# Shaping a nanobody against Yarrowia profilin

A glutamate on a helix sits at the centre of this binding site, met by charged, aromatic and aliphatic side chains of a nanobody. It belongs to the target, profilin from an unclassified Yarrowia. Every structure and every effect on binding here is computed, not measured.

Target sequence: MSEIAKALDAMLQDSGELSGAIAMRPDYLCIGARGCAVPKDASHFAEAEKLFDADGCVSIDFKDYLVTLQKGQGVIIGVYRPK

Starting nanobody: QVQLVESGGGSVQAGGSLRLSCAASGTSVRRLVVGWFRQAPGKEREGVAALLGSEGIAYYADSVKGRFTVSLDNAKNTVYLQMNSLKPEDTALYYCAARYYDPGTPSFFRDFDYWGQGTQVTVSA

Structure prediction before any mutation:
């Protein structure tokens, strides 16, 4: 948990264009959320499961943000950019 | 029970645009997740885009983001796929598909239950 939190904080610090970040398990249980991201967002992101491309990526037009999800080793990371 | 009819396919040169339609009957599209899938000869079918009808949330495969837009006309119970800046690799049979949205049950392993018969898109160089 704290390692995920540190990773999310670092991502937001490294980019001025990110408004939030979320980390989820492969079953879309939220394990960390920062900035504009809230844990409840994960339920909407689960609907993307069949749309991930071969690189493990999907983009979501989500409220006031463009959210990009990336699948990794045992984790799904979402980053939020203002539209 | 839910029926989906695609239209709008055709032939176009690279750089061109097409708009596909997915007309639904049997229920409101606001109750559905409506997805667009495509299959080129010799390749596996792949997801392209989807719309969560009740929330207006749109989902895009990375290969089409910025070029394709999904939208809803609630009065016509129809979901559109606007395809801009088309490339030869977009050539495929395009299907719309749907499932009921159930926010209490994650759908990450669920397949789409209802499928149209497909509409051909051909993009020439």
């Amino acid at each position: 948990m704290s390692e995920i939190a540190k990773a999310l904080d670092a991502m937001l610090q490294d980019s001025g264009e990110l408004s939030g970040a979320i980390a989820m398990r492969p079953d879309y249980l939220c394990i960390g959320a920062r900035g504009c991201a809230v844990p409840k967002d994960a339920s909407h992101f689960a609907e993307a499961e069949k749309l991930f491309d071969a690189d493990g990526c999907v983009s979501i037009d989500f409220k006031d943000y463009l959210v990009t999800l990336q699948k990794g080793q045992g984790v799904i990371i979402g980053v939020y950019r203002p539209k | 029970q839910v029926q989906l009819v695609e239209s709008g396919g055709g032939s176009v040169q690279a750089g061109g645009s097409l708009r596909l339609s997915c007309a639904a009957s049997g229920t409101s599209v606001r109750r559905l997740v409506v997805g667009w899938f495509r299959q080129a000869p010799g390749k596996e079918r792949e997801g392209v885009a989807a719309l969560l009808g009740s929330e207006g949330i749109a989902y895009y495969a990375d290969s089409v983001k910025g070029r394709f837009t999904v939208s809803l006309d609630n009065a016509k119970n129809t979901v559109y796929l606007q395809m801009n800046s088309l490339k030869p690799e977009d050539t495929a049979l395009y299907y719309c598909a749907a499932r009921y949205y159930d926010p209490g049950t994650p759908s990450f392993f669920r397949d789409f239950d209802y499928w149209g018969q497909g509409t051909q898109v051909t993009v020439s160089a």

Numbering runs sequentially along each chain and follows no antibody scheme. That glutamate is the target's Glu47. It forms a salt bridge with the binder's Arg99, accepts a hydrogen bond from its Ser107, and lies against its Val33, Tyr59 and Tyr101. Nearby, the binder's Ala58 and Tyr60 pair backbone to backbone with a target strand, at Asp61 and Ser59.

Each candidate alters the binder and is compared with the incumbent, the best design so far, from which it is made.

## 1. Position 108

In CDR3, Phe108 rests against the target's Asp27, Tyr28 and Glu49. What happens with valine in place of Phe108?

The change is predicted to be strongly deleterious, and no reliable bound arrangement emerges. Valine is probably too short to cover the surface that the ring spans.

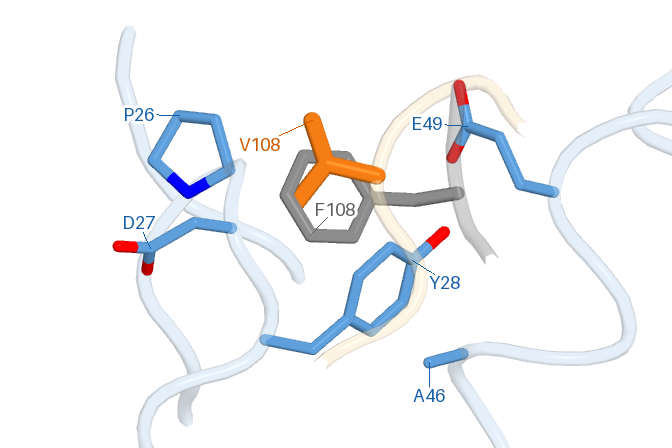
Valine (orange) in place of Phe108 (gray), with target residues including Asp27, Tyr28 and Glu49 in blue. These views use one predicted model apiece and draw its polar contacts as dashes; the text counts only contacts that most of the models share.

## 2. Positions 57 and 110

Ile57 in CDR2 lies against the target's His44 and Phe62, while Arg110 in CDR3 grazes its Lys50. How does a candidate fare with arginine in place of Ile57 and serine in place of Arg110?

Together they are predicted to be severely deleterious, leaving the binder's placement uncertain. A charge may suit that aromatic patch poorly, but neither change is tested alone.

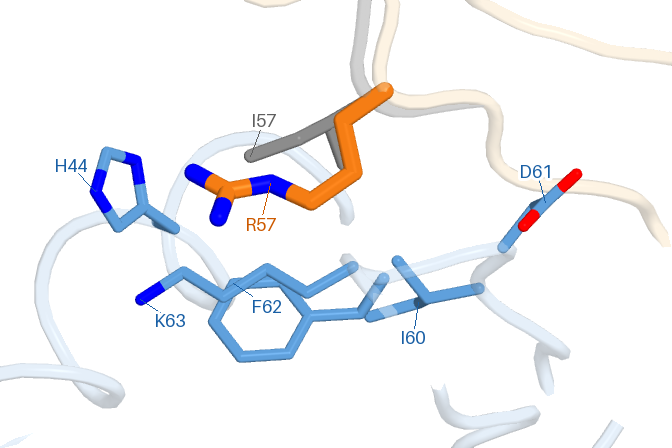
Arginine in place of Ile57, overlaid on the earlier pose near target His44 and Phe62.

## 3. Position 33

Val33 in CDR1 touches the target's Glu47. Does isoleucine in place of Val33, just one carbon larger, make a difference?

It is predicted to be beneficial, and this candidate becomes the incumbent. Ile33 meets the same glutamate, so the gain may come from filling the space beside it more snugly.

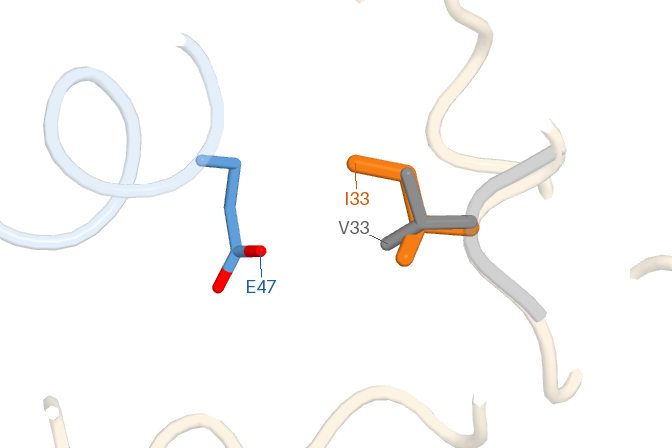
Isoleucine in place of Val33, beside target Glu47.

## 4. Positions 52 and 110

Leu52 in CDR2 only brushes the target's His44, as Arg110 does its Lys50. What follows from phenylalanine in place of Leu52 and asparagine in place of Arg110?

The pair is predicted to be strongly deleterious, with no dependable model of the complex. Added bulk or lost charge could be responsible; such light original contacts do not explain it.

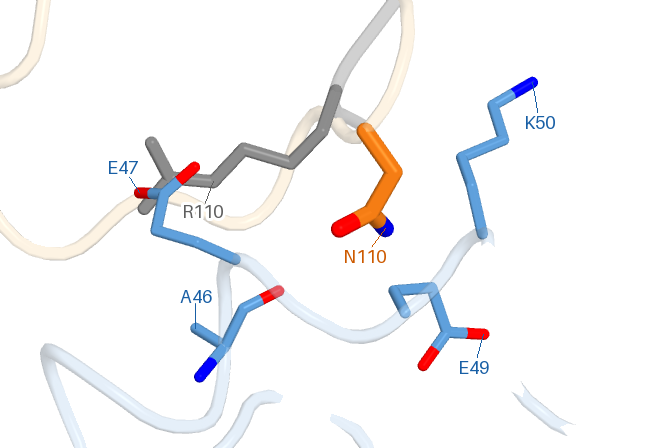
Asparagine in place of Arg110, with target Glu47, Glu49 and Lys50.

## 5. Positions 52 and 110 again

At the same fringe contacts with target His44 and Lys50, what about tyrosine in place of both Leu52 and Arg110?

This too is predicted to be highly deleterious, and the binder cannot be placed with confidence. Perhaps position 52 lacks room for a ring, though both candidates that put one there also remove Arg110.

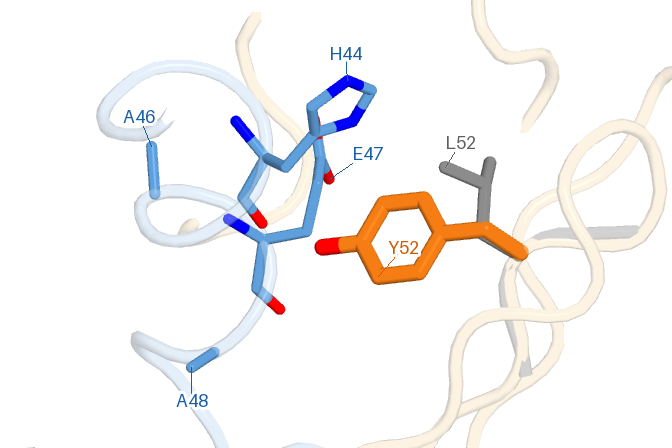
Tyrosine in place of Leu52, overlaid on the earlier pose near target His44 and Glu47.

## 6. Position 112

Phe112 in CDR3 makes glancing contact with the target's Lys50. What does an added hydroxyl do, with tyrosine in place of Phe112?

In this incumbent, the change is predicted to be strongly deleterious. No trustworthy pose results, and the contacts offer no explanation.

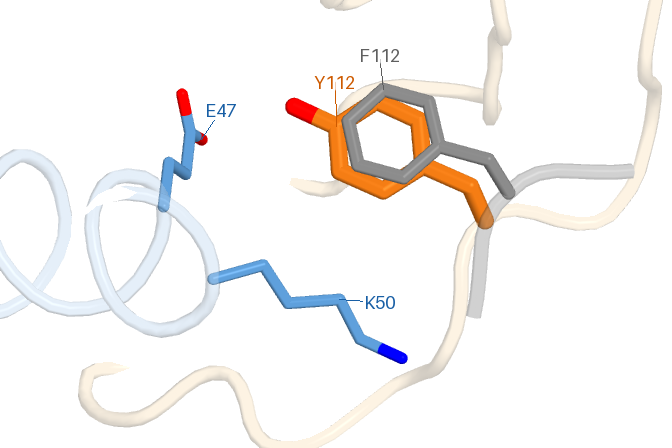
Tyrosine in place of Phe112, with target Glu47 and Lys50.

## 7. Position 59

Tyr59 in CDR2 hydrogen-bonds to the backbone of the target's His44 and nestles among its Glu47, Ala48, Leu51 and Ile60. How does asparagine in place of Tyr59 compare?

Asparagine is predicted to be severely deleterious, leaving the complex unresolved. It can form hydrogen bonds, but presumably lacks both the reach and the broad nonpolar face to bridge the target's helix and strand.

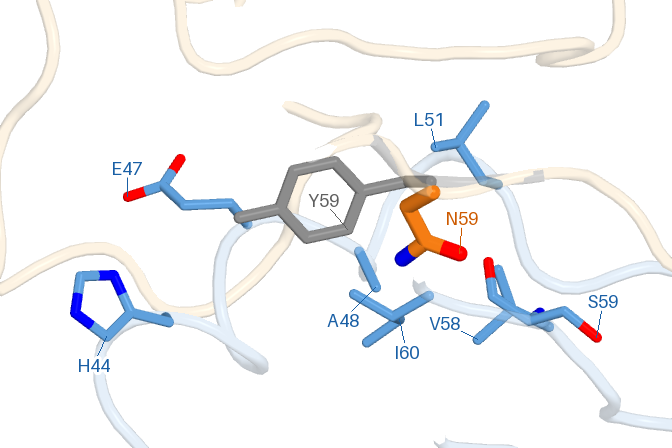
Asparagine in place of Tyr59, overlaid on the earlier pose among target His44, Glu47, Ala48, Leu51 and Ile60.

## 8. Position 100

Tyr100 in CDR3 has no lasting contact with the target. What is the effect of glutamate in place of Tyr100?

It is predicted to be neutral, so the incumbent stays. Glu100 does not engage the target either, which probably explains why such different chemistry is tolerated.

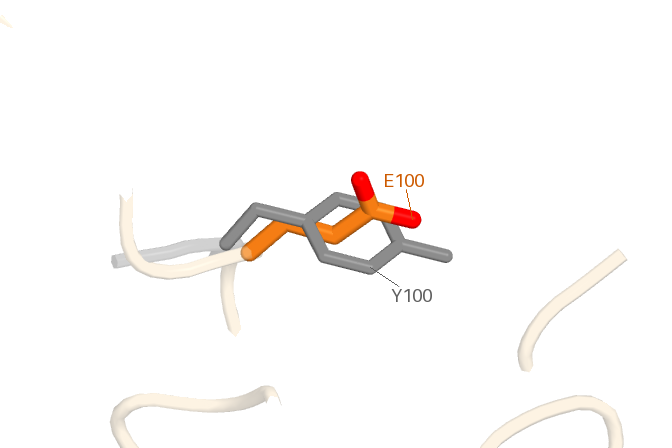
Glutamate in place of Tyr100, with no target residue near enough to draw.

## 9. Positions 58 and 59

Ala58 bonds through its backbone to the target's Asp61, next to where Tyr59 spans helix and strand. What comes of arginine in place of Ala58 with isoleucine in place of Tyr59?

The combination is predicted to be strongly deleterious, and no convincing pose is found. Losing the tyrosine's ring and hydroxyl may be enough, although the arginine could contribute.

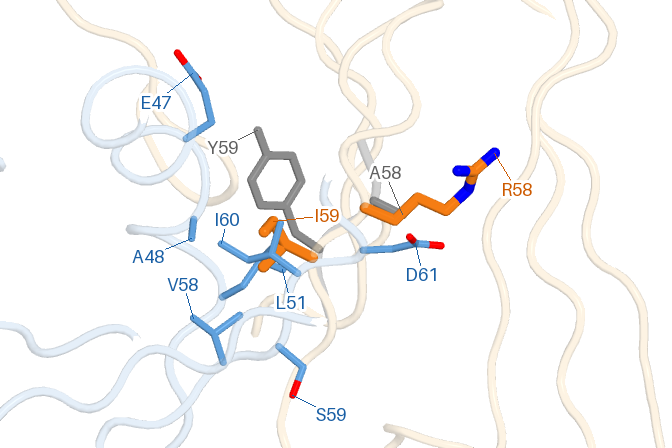
Isoleucine in place of Tyr59 and arginine in place of Ala58, overlaid on the earlier pose near target Leu51, Ile60 and Asp61.

## 10. Positions 59 and 110

Tyr59 reaches the target's His44 backbone, and Arg110 skims its Lys50. How does asparagine in place of Tyr59 behave alongside leucine in place of Arg110?

Again the result is predicted to be highly deleterious, with the binding geometry in doubt. Asparagine has that effect alone, so we learn little about leucine.

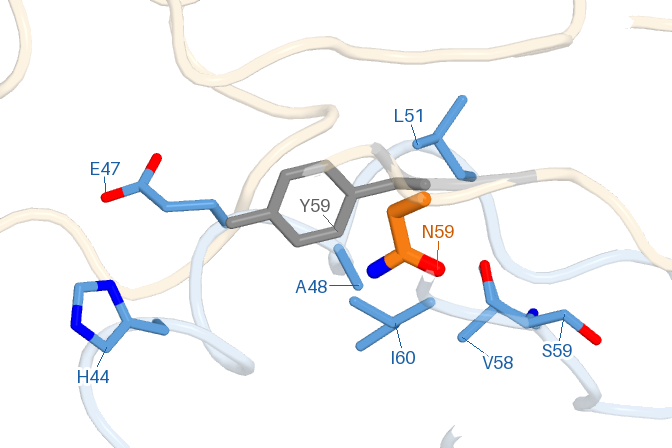
Asparagine in place of Tyr59, overlaid on the earlier pose near target His44, Leu51 and Ile60.

## 11. Positions 57 and 59

Ile57 covers the target's His44 and Phe62, and Tyr59 the adjoining patch around its Leu51 and Ile60. What if we have glutamine in place of Ile57 and threonine in place of Tyr59?

These changes are predicted to be severely deleterious. No reliable complex emerges, plausibly because both give up nonpolar surface facing a largely hydrophobic patch.

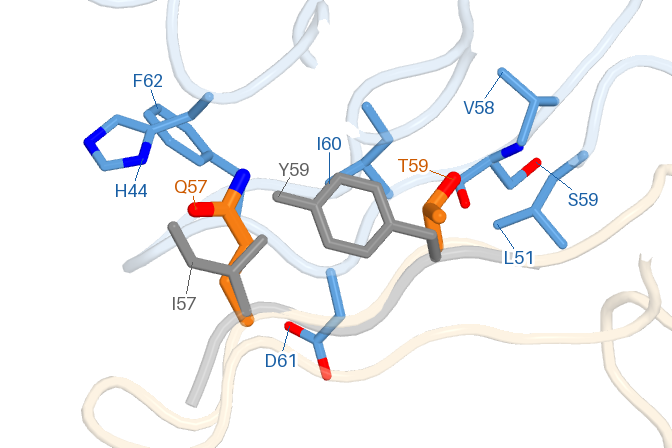
Threonine in place of Tyr59 and glutamine in place of Ile57, overlaid on the earlier pose near target His44, Ile60 and Phe62.

## 12. Position 106

Pro106 in CDR3 makes no persistent contact with the target. Does asparagine in place of Pro106 matter?

The change is predicted to be beneficial and joins Ile33 in a new incumbent. Asn106 also stays clear of the target, but the binder's Phe109 now lies against target Glu49 and forms a backbone hydrogen bond to target Lys50. Removing proline's constraint may let the loop settle differently.

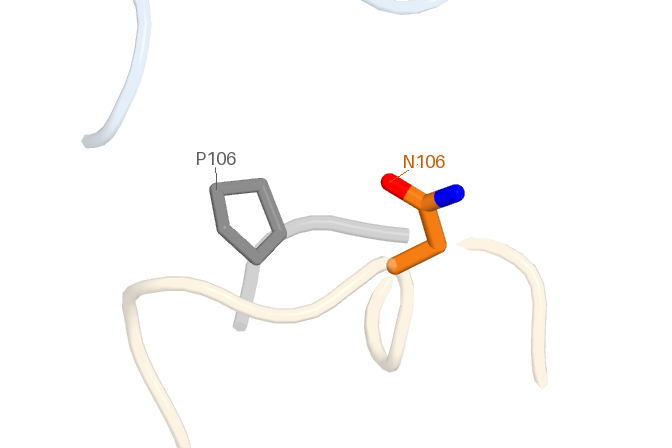
Asparagine in place of Pro106, with the old binder overlaid on the new pose and no target residue near enough to draw.

## 13. Position 112 again

Phe112 now rests against the target's Lys50. What happens when a negative charge replaces the ring, with aspartate in place of Phe112?

Aspartate is predicted to be deleterious. It makes no steady contact, the new Phe109 contacts vanish, and the binder's Asp111 loses its salt bridge to target Lys50. A ring here probably helps hold this stretch of CDR3 in position.

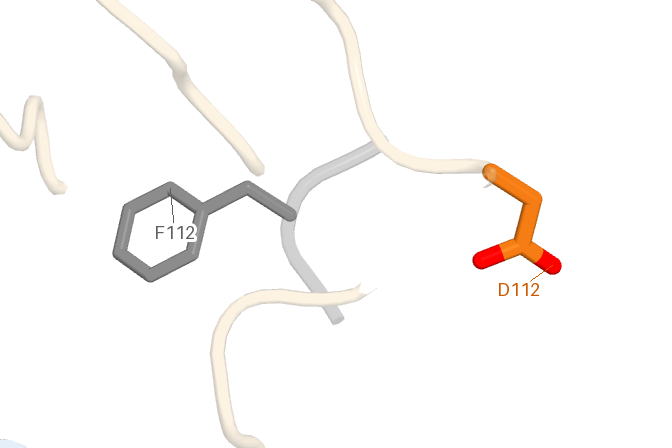
Aspartate in place of Phe112, with the old binder overlaid on the new pose and no target residue within drawing range.

## 14. Position 101

Tyr101 in CDR3 leans on the target's Glu47. How does the interface respond to alanine in place of Tyr101?

The truncation is predicted to be strongly deleterious, and the pose becomes uncertain. The ring likely forms a wall around the glutamate that a methyl group cannot supply.

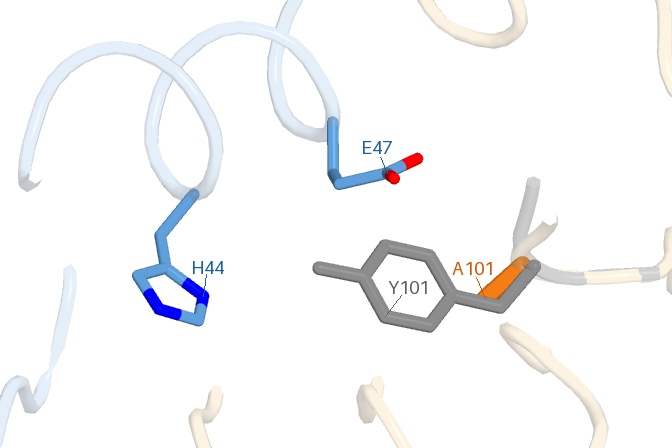
Alanine in place of Tyr101, with target His44 and Glu47.

## 15. Positions 100 and 112

Tyr100 remains out of steady contact, while Phe112 sits against the target's Lys50. What do glutamate in place of Tyr100 and tyrosine in place of Phe112 do together?

The pair is predicted to be beneficial, and both enter the incumbent. Glu100 has no stable target partner, and Tyr112 keeps the ring against the lysine. Earlier, this glutamate was neutral and this tyrosine strongly deleterious in the predictions. Asn106 may have made room for the hydroxyl, or the two changes may cooperate; neither can take the credit alone.

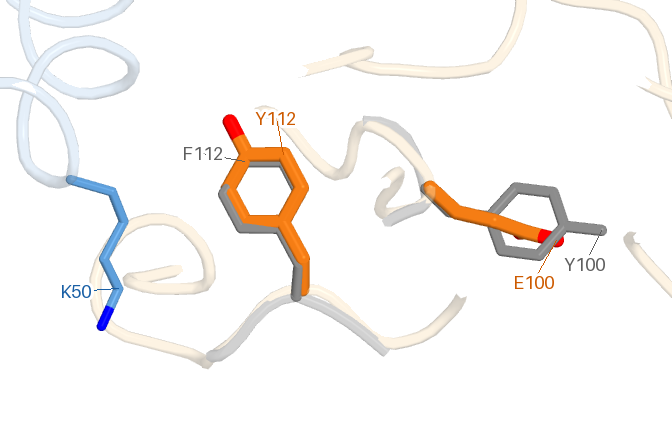
Tyrosine in place of Phe112 and glutamate in place of Tyr100, with target Lys50.

## 16. Position 55

Glu55 in CDR2 scarcely reaches the target's His44. What does glutamine in place of Glu55 do, keeping the shape without the charge?

It is predicted to be highly deleterious. The binder shifts, with Gln55 hydrogen-bonding to the backbone of the target's Ile77, touching its Val79 and making a backbone hydrogen bond to its Arg81. The charge may help favor the original orientation.

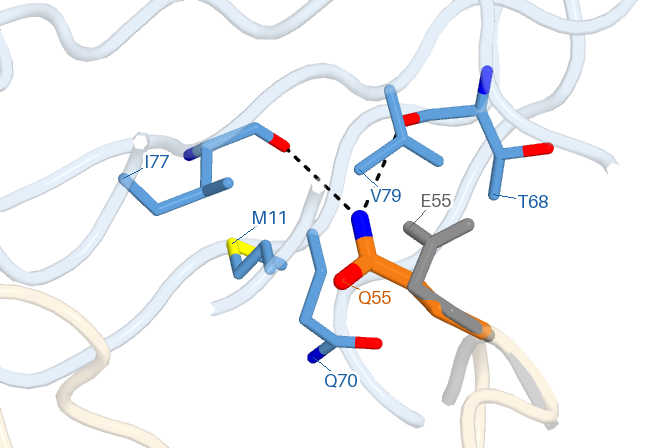
Glutamine in place of Glu55, with the old binder overlaid on the new pose near target Ile77 and Val79.

## 17. Position 109

Phe109 contacts the target's Glu49 and makes a backbone hydrogen bond to its Lys50. How does methionine in place of Phe109 fare?

Methionine is predicted to be neutral and is not carried forward. It holds no steady contact, and the binder's Phe108 loses touch with target Glu47. The Phe109 contacts therefore seem dispensable, and may not be why Asn106 helps.

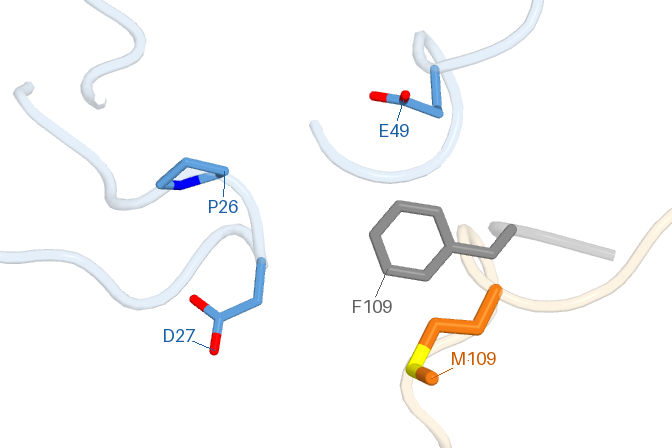
Methionine in place of Phe109, with target Pro26, Asp27 and Glu49.

## 18. Position 33 again

Ile33 sits against the target's Glu47. Does moving the branch point matter, with leucine in place of Ile33?

The swap is predicted to be neutral, and the incumbent stands. Leu33 still meets the glutamate, although the binder's Phe108 and Phe109 lose their packing against target Glu47 and Glu49, respectively. Size may count for more than branching here.

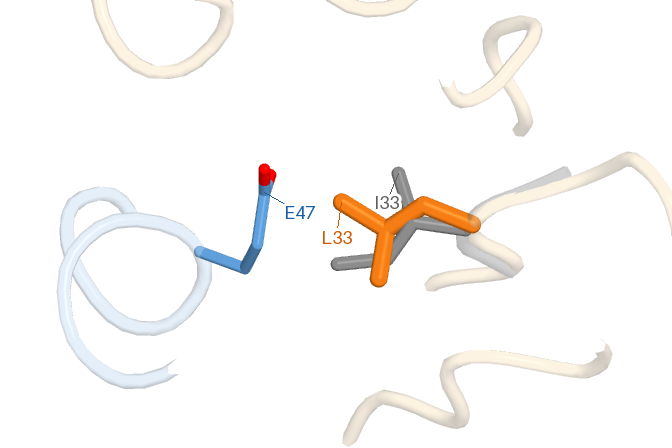
Leucine in place of Ile33, beside target Glu47.

## What this target wants

The best design carries isoleucine in place of Val33, glutamate in place of Tyr100, asparagine in place of Pro106 and tyrosine in place of Phe112. It is predicted to be far better than the start, and its interface is modelled with confidence.

Final sequence: QVQLVESGGGSVQAGGSLRLSCAASGTSVRRLIVGWFRQAPGKEREGVAALLGSEGIAYYADSVKGRFTVSLDNAKNTVYLQMNSLKPEDTALYYCAAREYDPGTNSFFRDYDYWGQGTQVTVSA

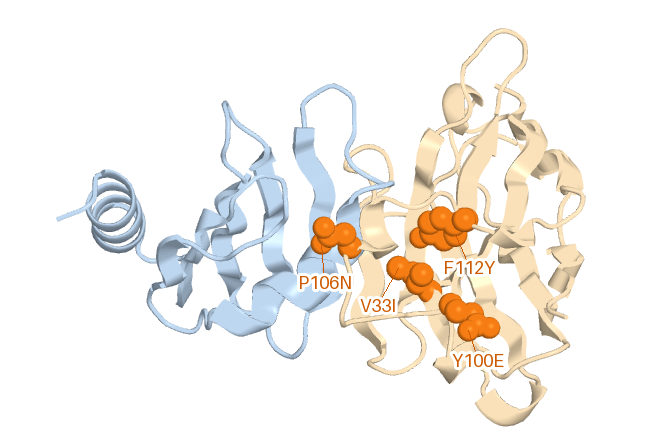
The whole final complex, with the target pale blue, the binder pale orange and the side chains that differ from the start as orange spheres.

The predictions favor enclosing the target's Glu47 with a positive charge at binder position 99, a ring at 101, and isoleucine or leucine at 33. Between the target's helix and strand they favor the binder's Tyr59, flanked by hydrophobic Ile57 and the backbone pairing of Ala58 and Tyr60.

In CDR3, they favor Phe108 over the patch around target Tyr28 and Glu49, and Asp111 with an aromatic residue at 112 against target Lys50. Asparagine is preferred to proline at binder position 106, despite making no steady contact. Tyrosine at 112 is favored only in the company of Asn106 and Glu100, while positions 100 and 109 allow some latitude.

The predictions argue against shrinking the binder's Tyr59, Tyr101 or Phe108, trading the ring at 112 for aspartate, or neutralizing Glu55. Replacing its Leu52, Ile57, Ala58 or Arg110 also looks risky, though that evidence comes only from paired changes.